Side-chain swaps in a nanobody against FliJ

The target is the flagellar protein FliJ from Nitrobacteraceae: MKSRDRKIRRIAAVQAKMHRLAEWELIECRAKEHELQERQRRIIEGFNDGNGVPPLAAQNAGQNLRTASVEQGVLAKAKERLASQAMTEARKLKQVLRMAGTVARQAFREQERRVLEEVTETAAKRPAERMQANETSSDR

The starting binder is a nanobody, numbered sequentially along its chain like the target: QVQLQESGGGLVQAGGSLRLSCAASGNIFSKNIVGWYRQAPGKEREFVAGISGTYGFYADSVKGRFTISRDNAKNTVYLQMNSLKPEDTAVYYCAAFIKSTGEEYWGQGTQVTVSS

Modelled complex:
């Protein structure tokens, strides 16, 4: 029982790390998406502020916005995949943590039963010391 | 080997403010994601806030009250915590995650206690 408890806690630690990794990948993807949106905003604002912009500068802004639009599509697909992965790892972690709690409660109940058996065995063999042993056990 | 050191924790009354700092021994913050996690007694460590570039991300429970920022010149990340609640009581950990290696670096933690 103690070995099962140690094993499930180790599995929970590994799964917690996997969940954090998935969160960081999603956060990184969201940060890239935000940076791209800021770049697009600056291109549009620069174009509007540059009233009377030369044709070549206007053509370059259009090309840059098209390139950014393609990149946004790629990031949106990656974001959807990473969000799904993060949800999957979160569910796995929650399941493992529930299992760890069950194993820990079972280990406590088994330990409690063994202590009671030892108290009962001591009481049957040495009645006078049983009273002292019972008082000592209750302090715990 | 990167070392992270949190500071700025302490005891504060509900409604008060604290500013946490996380300093790194190496220049790791400019290209990596840095975050704050917290762990209350008897609970699992949970995400609080993270920063990548200039973009901050927040857990729903702290949005509007906490602000994450960084100073790349000082190799330091900050967590400004306003309108603190007793539920915010925890040990707060700074963490950096190196995607290329899968390595995590954690500070030793700083205690934040919010009294009612």
């Amino acid at each position: 029982m103690k070995s099962r408890d140690r094993k499930i806690r180790r599995i929970a630690a590994v799964q917690a790390k996997m969940h954090r990794l998935a969160e960081w990948e999603l956060i990184e993807c969201r940060a890239k998406e935000h940076e791209l949106q800021e770049r697009q905003r600056r291109i549009i604002e620069g174009f509007n502020d540059g009233n009377g912009v030369p044709p070549l500068a206007a053509q370059n802004a259009g090309q840059n916005l098209r390139t950014a639009s393609v990149e946004q599509g790629v990031l949106a697909k990656a974001k959807e995949r990473l969000a799904s992965q993060a949800m999957t790892e979160a569910r796995k972690l929650k399941q493992v943590l529930r299992m760890a709690g069950t194993v820990a409660r079972q280990a406590f109940r088994e330990q409690e039963r063994r202590v009671l058996e030892e108290v009962t065995e001591t009481a049957a063999k040495r009645p006078a010391e049983r009273m002292q042993a019972n008082e000592t056990s209750s302090d715990r | 080997q990167v070392q992270l050191q949190e500071s700025g924790g302490g005891l504060v009354q509900a409604g008060g403010s604290l500013r946490l700092s996380c300093a790194a021994s190496g220049n790791i913050f400019s290209k990596n994601i840095v975050g704050w996690y917290r762990q209350a007694p008897g609970k699992e460590r949970e995400f609080v806030a993270g920063i990548s570039g200039t973009y901050g991300f927040y857990a729903d429970s702290v949005k509007g009250r906490f602000t994450i920022s960084r100073d790349n010149a000082k190799n330091t990340v900050y967590l400004q915590m306003n309108s603190l609640k007793p539920e915010d009581t925890a040990v707060y950990y700074c963490a950096a995650f190196i995607k290329s290696t899968g390595e995590e670096y954690w500070g030793q933690g700083t205690q934040v206690t919010v009294s009612s």

Every structure and binding effect described here is predicted by computation, not measured.

The first step is I33S/G102Y. In the binder's CDR1, Ile33 rests against target Trp24, while Gly102 in CDR3 only grazes target Lys17. If you make both swaps, predicted binding stays about where it was. Ser33 still touches Trp24 and adds a hydrogen bond to target Glu28, and Tyr102 reaches target Leu21. These gains may be offset by giving up a greasy isoleucine and a flexible glycine. The starting design remains the incumbent, the best so far, on which the next step is built.

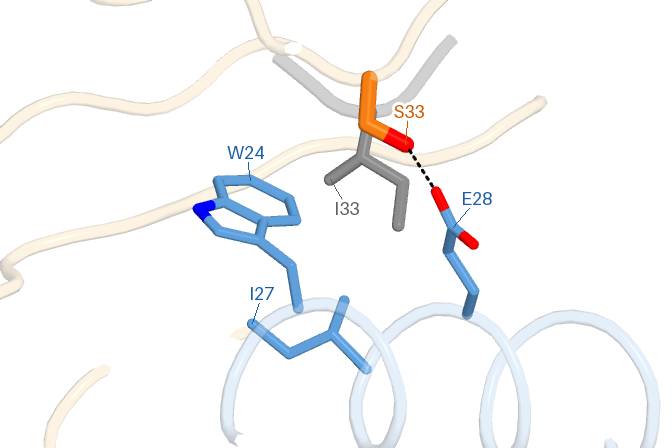
I33S in close-up, with the old side chain in gray, the new one in orange, and target Trp24, Ile27 and Glu28 in blue. Only one of the repeated predictions is pictured each time, with dashes for its possible hydrogen bonds; the description keeps to bonds found in a majority of the models.

Next comes F57Y/K99M. Phe57 in CDR2 lies against target Ile27 and Arg30, and Lys99 in CDR3 forms a salt bridge with target Glu28. In our computational screen, this pair is predicted to strengthen binding. Tyr57 keeps the ring's contacts and gains a hydrogen bond to Arg30. Met99 gives up the salt bridge and settles against target Trp24 and Glu25. A polar partner for the arginine and a nonpolar neighbor for the tryptophan are both plausible gains, so neither swap can take the credit alone. Both carry forward in the new incumbent.

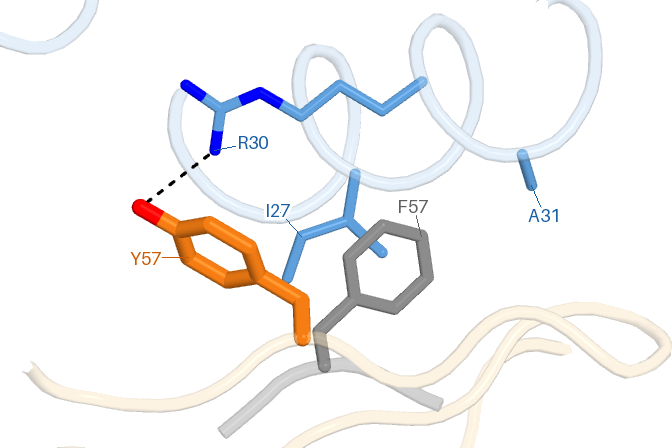
F57Y, shown with target Ile27, Arg30 and Ala31.

S52P/Y57P changes CDR2 in two places. Ser52 brushes target Ile27, Glu28 and Ala31, while Tyr57 holds its contacts with Ile27 and Arg30. The computational call is that binding is sharply down. The variant cannot be placed reliably on the target, so there are no new contacts to read. Proline restricts the backbone and lacks an amide hydrogen, so two of them may distort the loop, besides removing the tyrosine's hydrogen bond. Both are discarded.

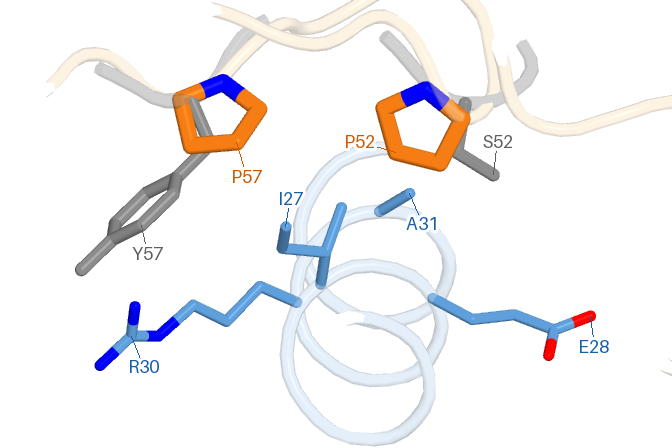
S52P/Y57P, shown with target Ile27, Glu28, Arg30 and Ala31.

The binder is now changed by Y57K/F97W, replacing the tyrosine beside target Ile27 and Arg30 and the CDR3 phenylalanine that touches target Trp24. What follows for predicted binding is little net effect. Lys57 keeps Ile27 but loses Arg30, as might be expected of two positive charges. Trp97 spans target Leu21 and Trp24. Nearby, binder Tyr55 picks up Ile27, and Met99 loses Trp24 while gaining target Glu28. Gains and losses may cancel, and the incumbent stays.

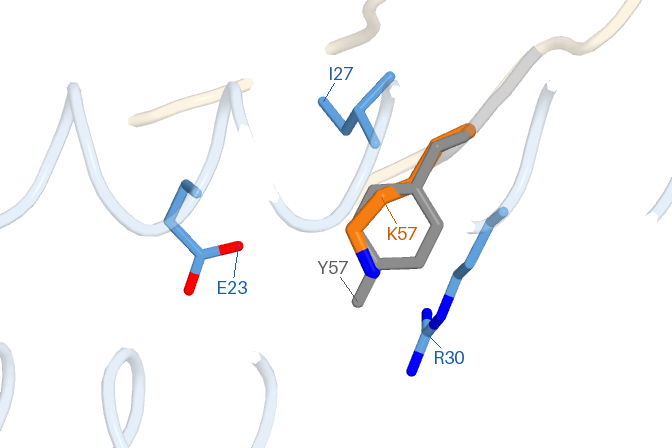
Y57K, shown with target Glu23, Ile27 and Arg30.

The following step, T54L/Y55V, alters neighbors in CDR2. Thr54 has no consistent partner on the target, whereas Tyr55 lies across target Arg30, Ala31 and His34. Of the incumbent and this variant, the better predicted binder is the incumbent, which is kept. Leu54 finds no partner either, and Val55 retains only His34. The binder shifts, with Tyr57 now hydrogen bonding to the backbone of Arg30 and Ala31 in place of its earlier bond. Valine probably covers too little of the helix, though the leucine could share the blame.

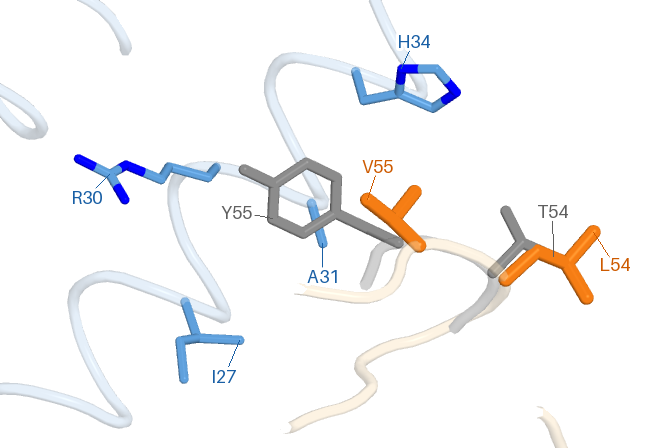
T54L/Y55V, shown with target Ile27, Arg30, Ala31 and His34.

F97I on its own replaces the CDR3 ring next to target Trp24 with a branched aliphatic side chain. The binder with this swap is predicted to be a hit comparable to the incumbent. Ile97 also leans on Trp24, which suggests that nonpolar contact is enough here and an aromatic ring is optional. With nothing gained, Phe97 stays.

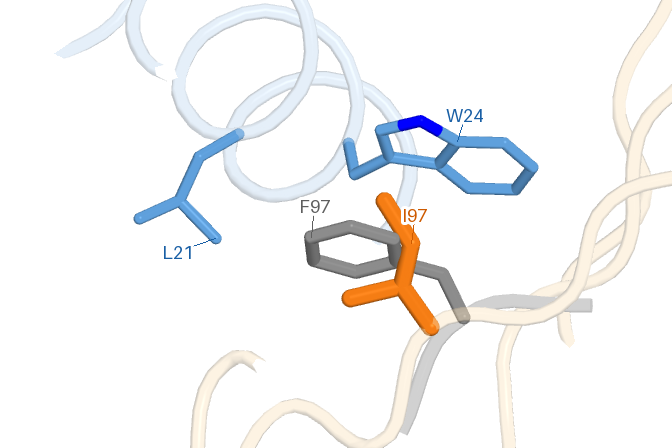
F97I, shown with target Leu21 and Trp24.

Consider E104S. Glu104 in CDR3 runs alongside target Lys17 and makes a salt bridge with target Arg20. If you make this swap, predicted binding drops steeply. No dependable arrangement of the complex emerges. Serine is short and uncharged, so it can replace neither the glutamate's reach nor its attraction to this basic patch. Because the swap comes alone, it points to Glu104 as an anchor, and the incumbent keeps it.

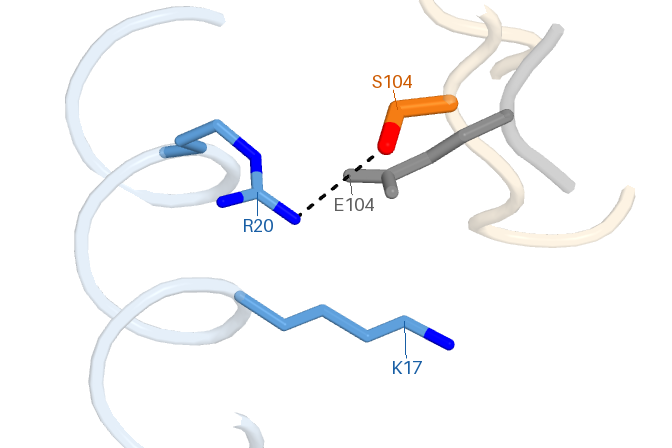
E104S, shown with target Lys17 and Arg20.

Y55E/E104D puts a glutamate in place of the tyrosine covering target Arg30, Ala31 and His34, and shortens the acid that meets target Lys17 and Arg20. Our screen predicts much weaker binding. Glu55 touches and hydrogen bonds to His34 but leaves Arg30 and Ala31. Asp104 preserves the salt bridge to Arg20 yet no longer meets Lys17. The lost surface contact at either site could be responsible, and the polar bonds evidently do not make up for it. Neither swap is kept.

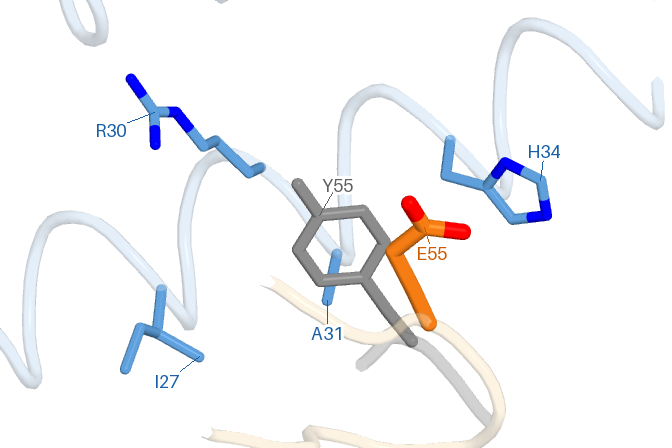
Y55E, shown with target Ile27, Arg30, Ala31 and His34.

Y55N/Y57D exchanges both CDR2 tyrosines, which together cover target Ile27, Arg30, Ala31 and His34, for small polar residues. Here is the prediction: binding is far down. The modelled binder has no trustworthy position on the target. Aspartate could in principle pair with Arg30, but shortening both side chains probably strips too much contact from this stretch of helix. The incumbent is unchanged.

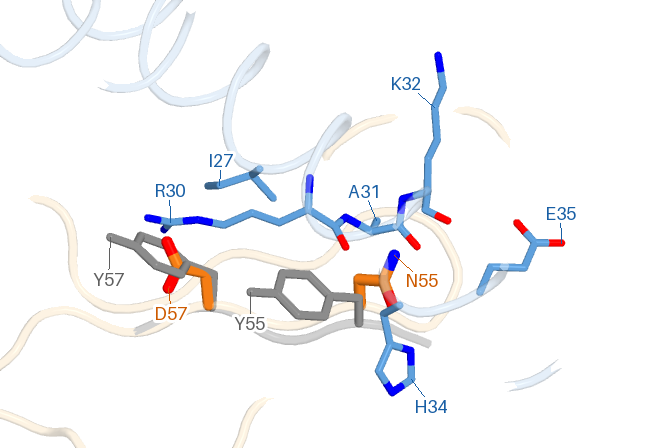
Y55N/Y57D, overlaid on the incumbent's pose, with target Ile27, Arg30, Ala31, Lys32, His34 and Glu35.

The binder is next changed by V34L, at a CDR1 position with no regular contact with the target. What follows in the prediction is essentially no change in binding. Leu34 merely skims target Trp24. This side chain probably contributes little to the interface, so a slightly larger one has little to offer. Val34 is retained.

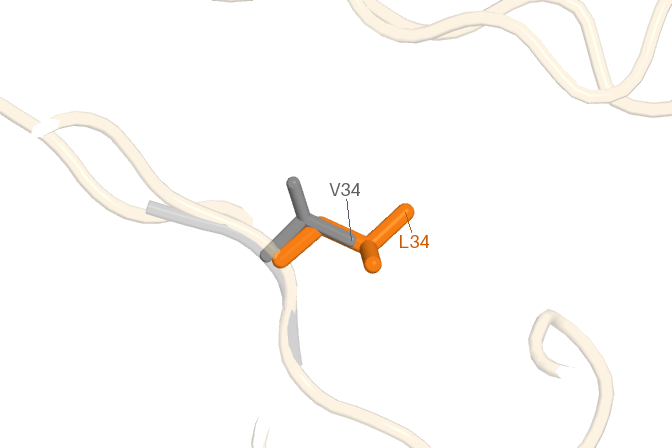
V34L, with no target residue near enough to be drawn.

Y57E replaces the CDR2 tyrosine that touches target Ile27 and hydrogen bonds to target Arg30. Of the two, the incumbent and the Y57E variant, the better predicted binder is the variant. Glu57 still lies against both residues, and the hydrogen bond becomes a salt bridge. Glutamate seems long enough to maintain the contact while bringing a negative charge to the arginine. The earlier aspartate was shorter and arrived together with the loss of Tyr55, so it was no clean test of charge. The Y57E variant becomes the incumbent.

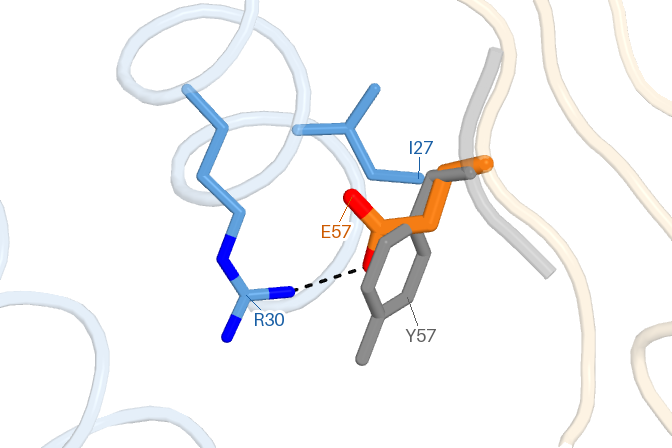
Y57E, shown with target Ile27 and Arg30.

In S52F/E104V, the CDR2 serine that lightly touches target Ala31 grows into a ring, and the glutamate facing target Lys17 and Arg20 turns nonpolar. This binder is predicted to be a far weaker hit than the incumbent. Its placement on the target is too uncertain to interpret. Losing the acid at 104 could be enough, judging by E104S. Phe52 might also crowd the helix, but this step cannot show that. Both swaps are dropped.

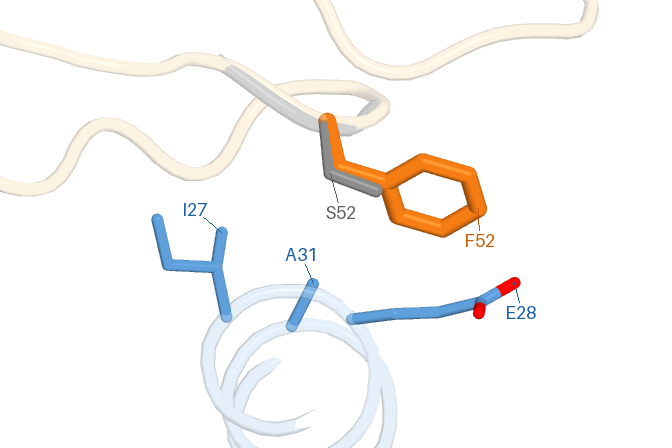
S52F, overlaid on the incumbent's pose, with target Ile27, Glu28 and Ala31.

E57W installs the largest aromatic side chain where glutamate touches target Ile27 and pairs with target Arg30. If you make this swap, computed binding goes down by a wide margin. Trp57 still contacts both residues, and binder Met99 gains target Glu28, but the salt bridge is gone. That loss probably matters, although the uncharged phenylalanine and tyrosine served here earlier, so the indole's bulk may also fit poorly. Glu57 stays.

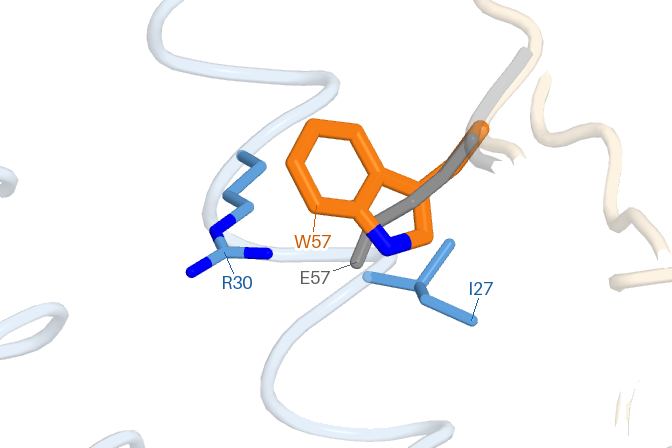
E57W, shown with target Ile27 and Arg30.

V34Y/T54S involves two peripheral binder residues: Val34 now has just a glancing contact with target Trp24, and Thr54 holds on to nothing. In the screen, the pair is predicted to leave binding about the same. Tyr34 gets no firmer hold on Trp24, and Ser54 remains unengaged. Binder Phe47 picks up Trp24 and Met99 picks up target Glu28, with no evident benefit. The incumbent carries on.

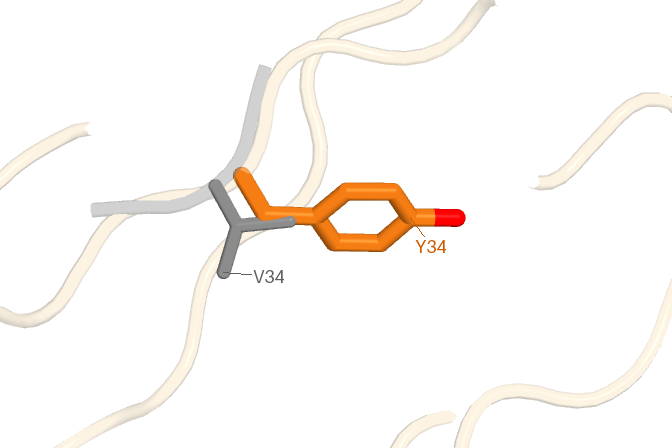
V34Y from the V34Y/T54S variant, with no target residue near enough to be drawn.

V34Y is then tried by itself, again replacing the valine at the fringe of target Trp24. The call for predicted binding is flat. Tyr34 only grazes the tryptophan, binder Phe47 again gains contact with it, and Glu57 slips off target Ile27. Valine, leucine and tyrosine all fare similarly, suggesting that position 34 is tolerant but has little influence. The swap is not adopted.

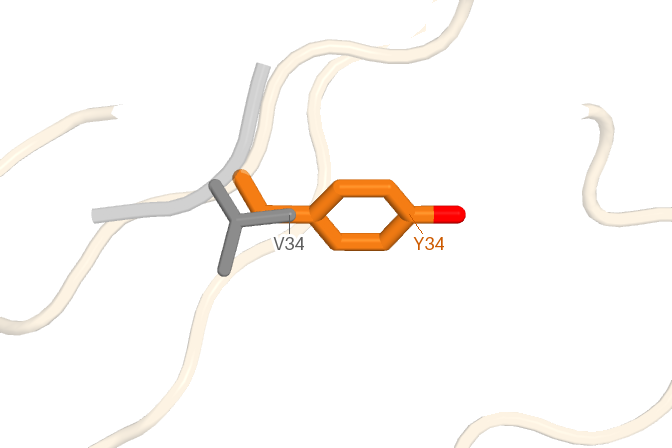
V34Y as a single swap, with no target residue near enough to be drawn.

With G35T/Y55G, the binder gains a side chain at the CDR1 glycine that skirts target Trp24 and loses the one covering target Arg30, Ala31 and His34. What follows for predicted binding is severe impairment. The nanobody sits in a different pose, where Thr35 has no lasting contact and Gly55 only brushes target Met18. Removing the tyrosine likely releases CDR2 from its patch, and threonine may intrude on the space near Trp24. The two effects cannot be separated, and neither swap is kept.

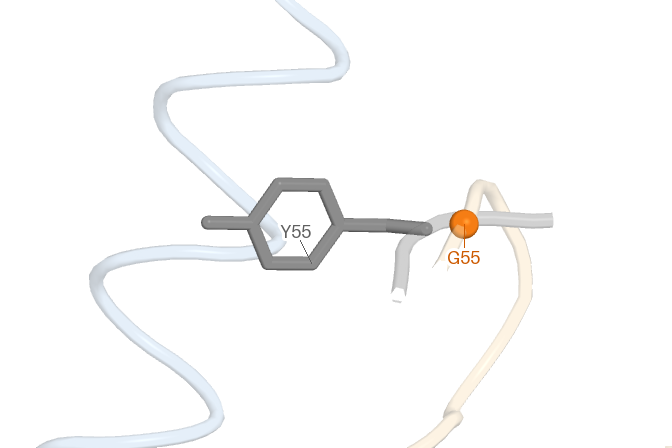
Y55G, with the old binder overlaid on the variant's pose and no target residue near enough to be drawn.

The best design overall carries F57E/K99M relative to the start, with position 57 having passed through tyrosine. It is predicted to bind better than the starting nanobody, with moderate confidence in the modelled interface.

Its sequence is: QVQLQESGGGLVQAGGSLRLSCAASGNIFSKNIVGWYRQAPGKEREFVAGISGTYGEYADSVKGRFTISRDNAKNTVYLQMNSLKPEDTAVYYCAAFIMSTGEEYWGQGTQVTVSS

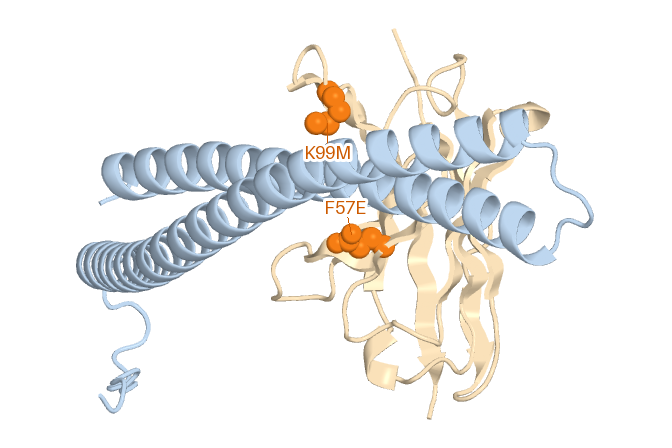
The whole final complex, with the target in pale blue, the binder in pale orange, and the side chains that differ from the start as orange spheres.

The predictions favor a binder that follows the FliJ helix from Lys17 to His34, with nonpolar side chains around target Trp24 and an acid on either side. Binder Glu104 meets Lys17 and Arg20, and Glu57 pairs with Arg30 while touching Ile27. These two glutamates have the clearest support from single swaps. Position 55 appears to want a broad side chain such as tyrosine across Arg30, Ala31 and His34: every variant lacking it is predicted to bind worse, though each carries a second swap.

Binder Ile33, Tyr37, Phe97 and Met99 surround Trp24, and isoleucine serves about as well as phenylalanine at 97. The framework adds contacts that no swap tests: Tyr37 and Trp106 with target Arg20, Phe47 with target Ile27, and Glu44 with target Leu97. The predictions offer little reason to enlarge binder position 34. They argue against removing the acid at 104, shrinking Tyr55, placing tryptophan at 57, or putting prolines at both 52 and 57.